# Shaping a nanobody against a DUF2188 domain protein

The starting design is a 115-residue nanobody that lies side-on against a DUF2188 domain-containing protein from Phenylobacterium. Every verdict on binding comes from rating a predicted interface, so structures and outcomes alike are computed, not measured.

Target: MSALIHFIVARSRHGWAVNVEADLLSEHADVREAREEAAMLAEATKRAGYASRFVDLSCEPPRDVEA

Starting design: QVQLQESGGGLVQAGGSLRLSCAASGSIHDSDLITWYRQAPGKQREWVATMSNGDELYYASSVEGRFTLSRDNAKNTVYLQMNSLKPEDTAVYYCNLFEEGQSYWGQGTQVTVSS

Numbering is sequential along each chain, not by an antibody scheme, and residues belong to the nanobody unless marked as the target's. Framework R45 hydrogen-bonds to the backbone of a target strand at L24, L25 and E27, while Y37, W47 and W105 rest against that strand and the adjacent helix. CDR2 follows the helix, CDR1 reaches target Y50 just beyond it, and CDR3 covers the strands.

Each design is made from, and compared with, the best so far, called the parent sequence.

## The end of the helix and the loop beyond

Design 1 makes N53R in CDR2, where asparagine rests on target A48. The substitution is predicted to be neutral, and the parent sequence stays. Arginine touches target R47 and A48 and hydrogen-bonds to the former's backbone, so added contacts need not bring a gain.

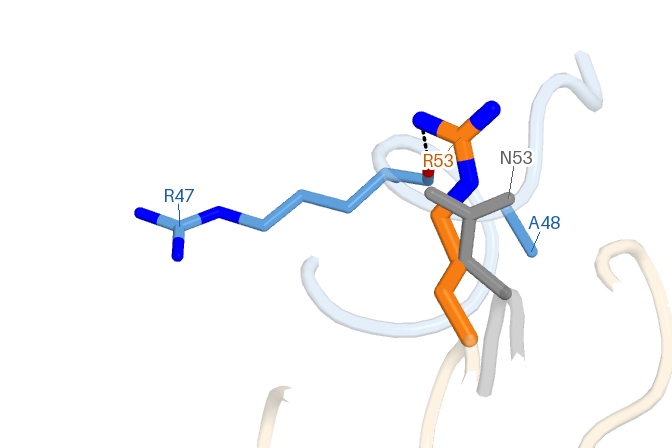
N53R beside target R47 and A48, with the old side chain gray, the new one orange and target residues blue. These views use one predicted model apiece and draw its polar contacts as dashes; the discussion ignores those that don't recur across predictions.

Design 2, D30I+N53E+N96I, changes the same asparagine along with D30 and N96, which graze target A48 and L25, respectively. Predicted binding is weaker. The model cannot place the nanobody reliably, leaving the cause unresolved.

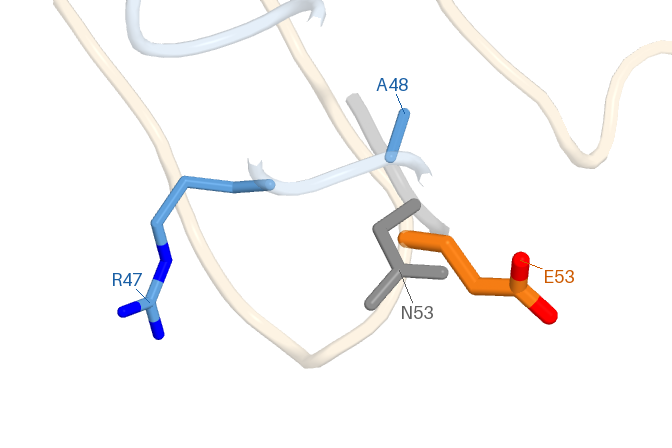
N53E with target R47 and A48.

In design 3, S31N+G54P+G101P, the old serine contacts target Y50, while neither glycine has a lasting partner. The combination is predicted to be tolerated, without gain, and is not kept. N31 adds a hydrogen bond to target Y50 and reaches target A48, but S52 loses its bond to the helix backbone, so the effects may cancel.

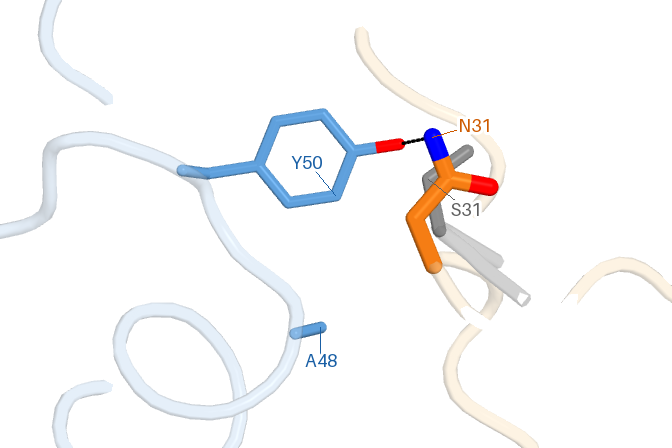
S31N near target A48 and Y50.

Design 4, S52F, replaces a serine that touches target A44 and hydrogen-bonds to its backbone. Predicted affinity is about unchanged, and serine stays. The ring spreads across target A44, R47 and A48, perhaps repaying the lost bond with packing.

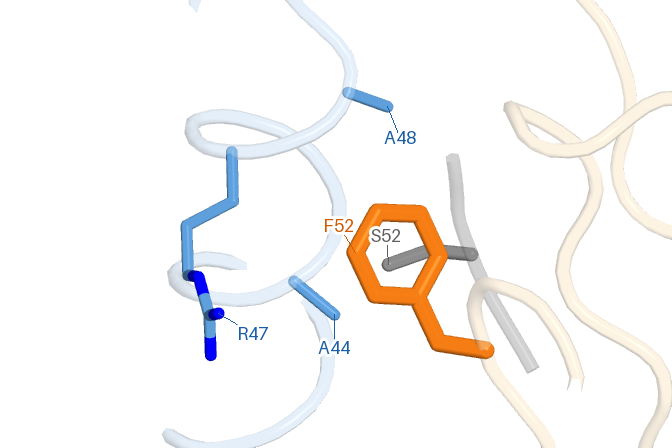
S52F against target A44, R47 and A48.

Design 5 changes that same partner of target A44 with S52I. This is predicted to be deleterious, and no dependable pose emerges. Isoleucine branches at its beta carbon, which may put bulk too near the backbone.

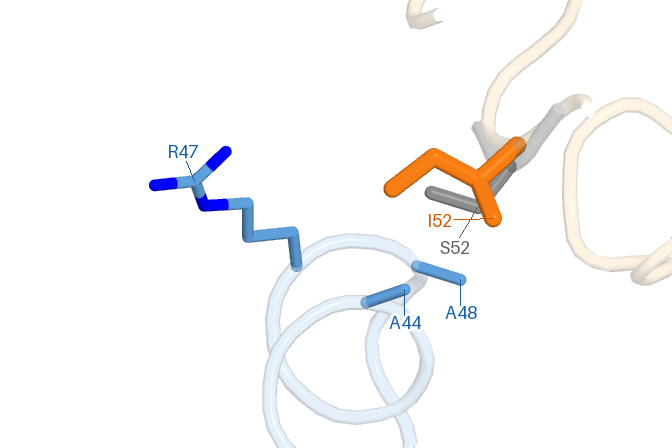
S52I with target A44, R47 and A48.

Design 6, S31Y+L33D+F98I, alters three contacts: S31 with target Y50, L33 with target T45, and F98 with target I5 and V20. Predicted affinity decreases, and the placement is uncertain. Burying aspartate on a largely nonpolar surface could be costly, though its effect is not isolated.

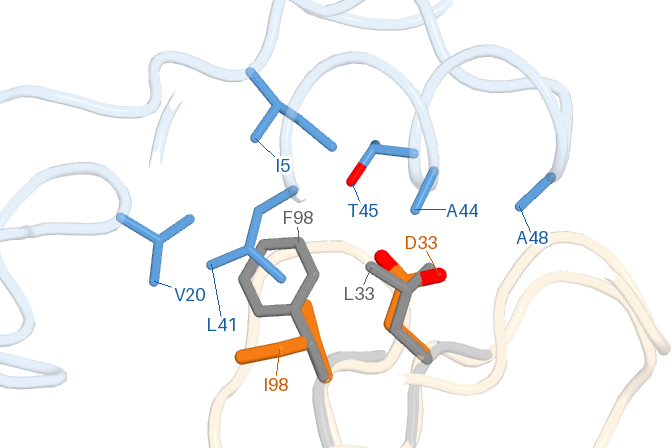
F98I and L33D, laid onto the earlier design's pose, with target I5, V20, L41, A44, T45 and A48.

Design 7 is S31N+I34V+E100G. S31 lies against target Y50, E100 only brushes it, and I34 has no steady target contact. Predicted binding is stronger, and this becomes the parent sequence. N31 touches target A48, and both it and the G100 backbone hydrogen-bond to target Y50. Glycine may let CDR3 settle more easily, but no single substitution can take the credit.

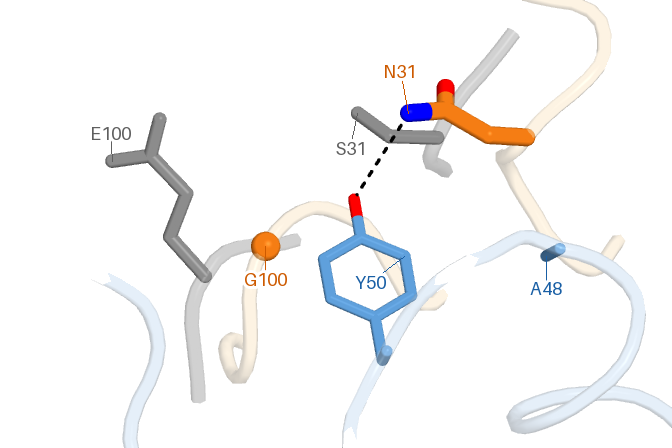
S31N and E100G around target A48 and Y50.

## Along the helix face

Design 8, Y58I, removes a tyrosine that leans on target M40 and hydrogen-bonds to target R47. The substitution is predicted to be damaging. There is no trustworthy pose to inspect, but isoleucine plausibly lacks the ring's reach.

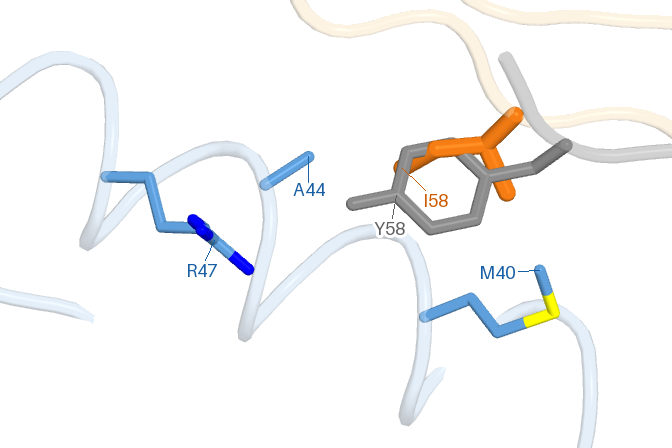
Y58I beside target M40, A44 and R47.

Design 9 makes S52V, where serine still bonds to the backbone of target A44. Predicted affinity decreases. Valine touches that alanine without the hydrogen bond, and G100 loses its bond to target Y50. As with isoleucine, beta branching seems a poor fit.

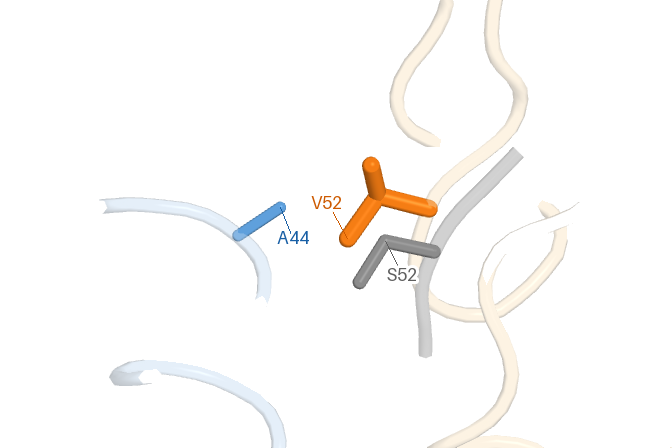
S52V next to target A44.

In design 10, L33R+Y59T+G100L, the old leucine sits on target A44, the glycine bonds to target Y50, and Y59 has no lasting target contact. Predicted binding is much weaker, with no reliable placement. Charge at 33 and bulk at 100 are both plausible causes.

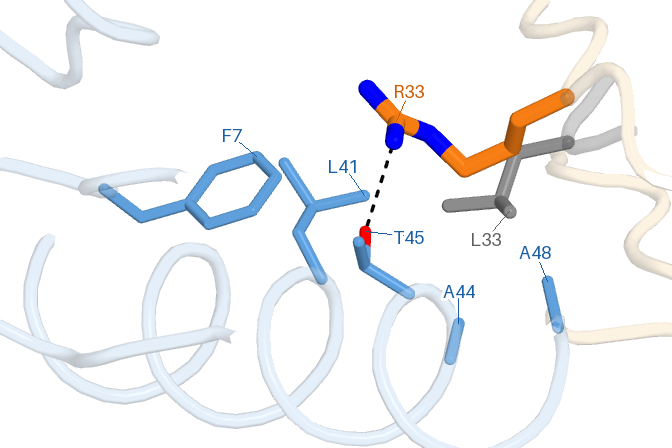
L33R among target F7, L41, A44, T45 and A48.

## Where the strands meet the helix

Design 11, F98L, changes the CDR3 ring that contacts target I5, F7 and V20. Predicted affinity increases greatly, and L98 joins the parent sequence. Of those contacts, leucine keeps only target F7, so contacts alone do not explain the gain. Its smaller, still hydrophobic side chain may relieve crowding.

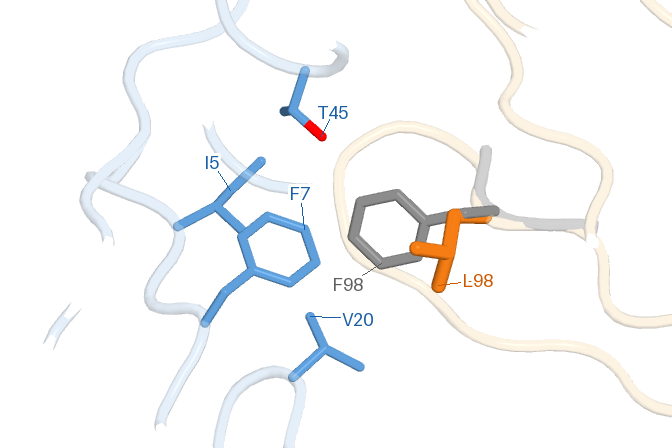
F98L with target I5, F7, V20 and T45.

Design 12 is T50I+N53F+E56W. T50 rests on target M40, N53 skims target R47 and A48, and E56 forms a salt bridge with target R47. The set is predicted to be highly deleterious. I50 adds target L41, F53 finds no steady partner, and W56 merely lies against the arginine. Losing the charge pair may outweigh the added packing.

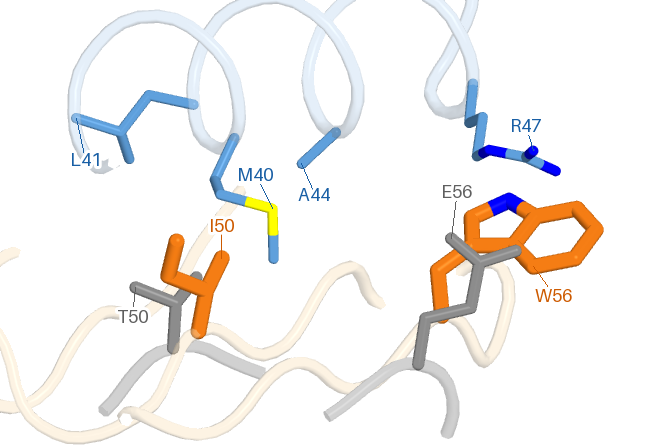
T50I and E56W with target M40, L41, A44 and R47.

## The rim around target Y50

Design 13, G100H, replaces a glycine that now only grazes target I5 and Y50. Predicted binding is weaker, although histidine contacts target Y50 and makes a backbone hydrogen bond to it. Those contacts do not account for the loss; the loop may benefit from glycine's conformational freedom.

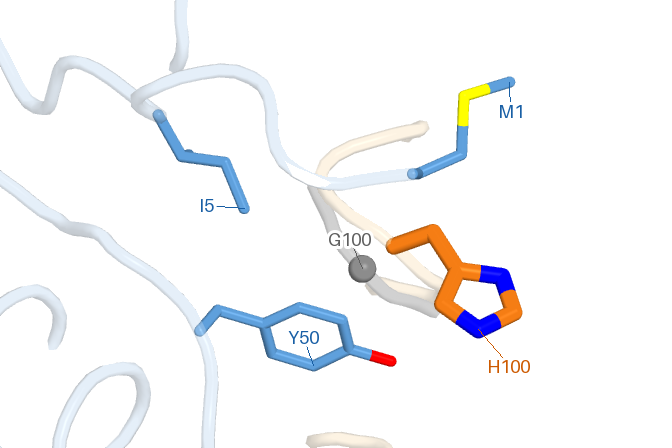
G100H near target M1, I5 and Y50.

Design 14, N31Y+E56Q+G100M, changes that glycine, the salt-bridging glutamate, and N31, which touches target A48 and bonds to target Y50. Predicted affinity decreases sharply. Y31 and M100 both lie against target Y50 without hydrogen-bonding, and Q56 offers target R47 only a hydrogen bond. Weakened polar pairing and a crowded rim could each contribute.

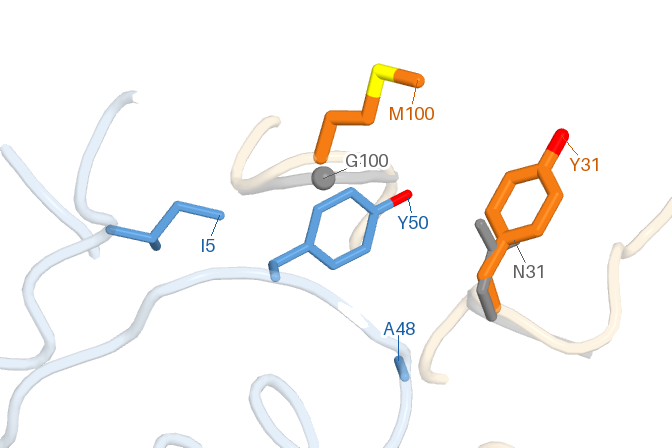
N31Y and G100M with target I5, A48 and Y50.

## CDR3 on the strands, CDR2 on the helix

Design 15, S52L+G101P+S103P, replaces residues making only glancing contacts: S52 with target A44, G101 with target I5 and V20, and S103 with target V20, D23 and L25. The combination is predicted to be beneficial and becomes the parent sequence. L52 spans target A44, R47 and A48, P101 meets target I5, and P103 meets target V20 and D23. Fuller packing and a stiffer CDR3 may together outweigh two apparent costs: N31 no longer rests on target Y50, and E46 approaches the like-charged target E33.

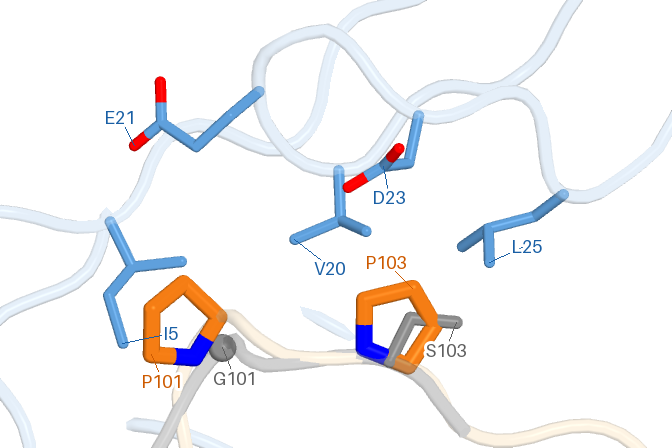
S103P and G101P with target I5, V20, E21, D23 and L25.

Design 16, L33S+L52V+Y58F, changes three residues touching target A44, with L52 also reaching target R47 and A48, and Y58 target M40. Predicted binding is far weaker. S33 scarcely meets the helix, V52 keeps only target A44, and F58 only target M40. Thinner coverage of the helix is the likely cause.

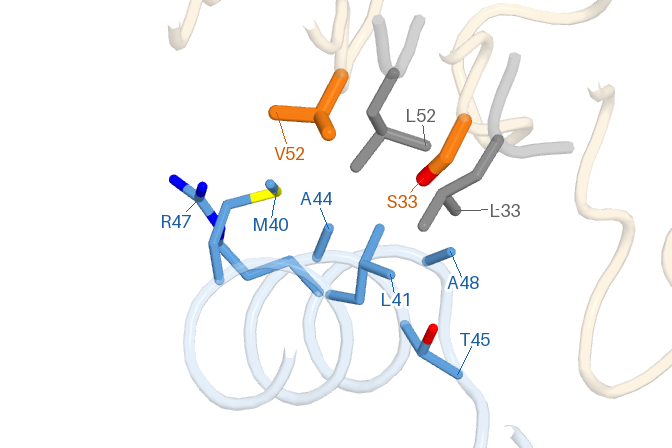
L52V and L33S with target M40, L41, A44, T45, R47 and A48.

## The whole interface

The best overall is design 15, carrying S31N+I34V+S52L+F98L+E100G+G101P+S103P. Its interface is confidently modelled, and its predicted binding is much stronger than the starting design's.

Final sequence: QVQLQESGGGLVQAGGSLRLSCAASGSIHDNDLVTWYRQAPGKQREWVATMLNGDELYYASSVEGRFTLSRDNAKNTVYLQMNSLKPEDTAVYYCNLLEGPQPYWGQGTQVTVSS

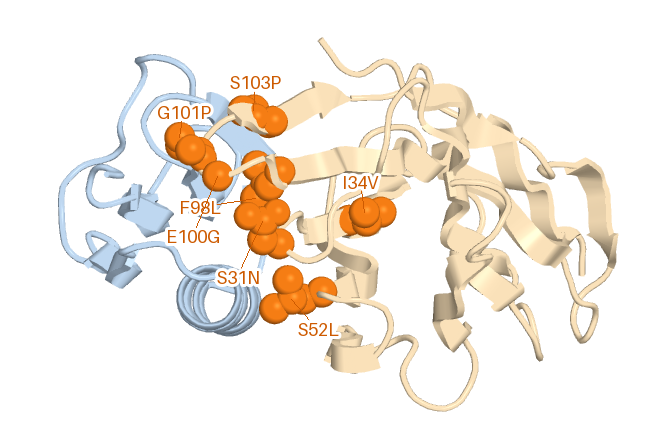
The final complex, with the target pale blue, the nanobody pale orange and side chains that differ from the start as orange spheres.

The predictions favor a binder that covers both helix and strands. Framework Y37, Q44, R45, W47 and W105 provide a base at both start and finish, though none is varied. On the strands, leucine at 98 is the clearest single gain, while glycine at 100 and prolines at 101 and 103 arrive in favorable combinations. Along the helix, the favored pattern is leucine at 33 and 52, tyrosine at 58, asparagine at 31, and glutamate at 56 opposite target R47, although much of this rests on grouped substitutions.

Single substitutions argue against beta-branched residues at 52, isoleucine at 58 and histidine at 100. Less directly, the predictions disfavor polar or charged residues at 33, tyrosine at 31, other large side chains at 100, and giving up the salt bridge at 56.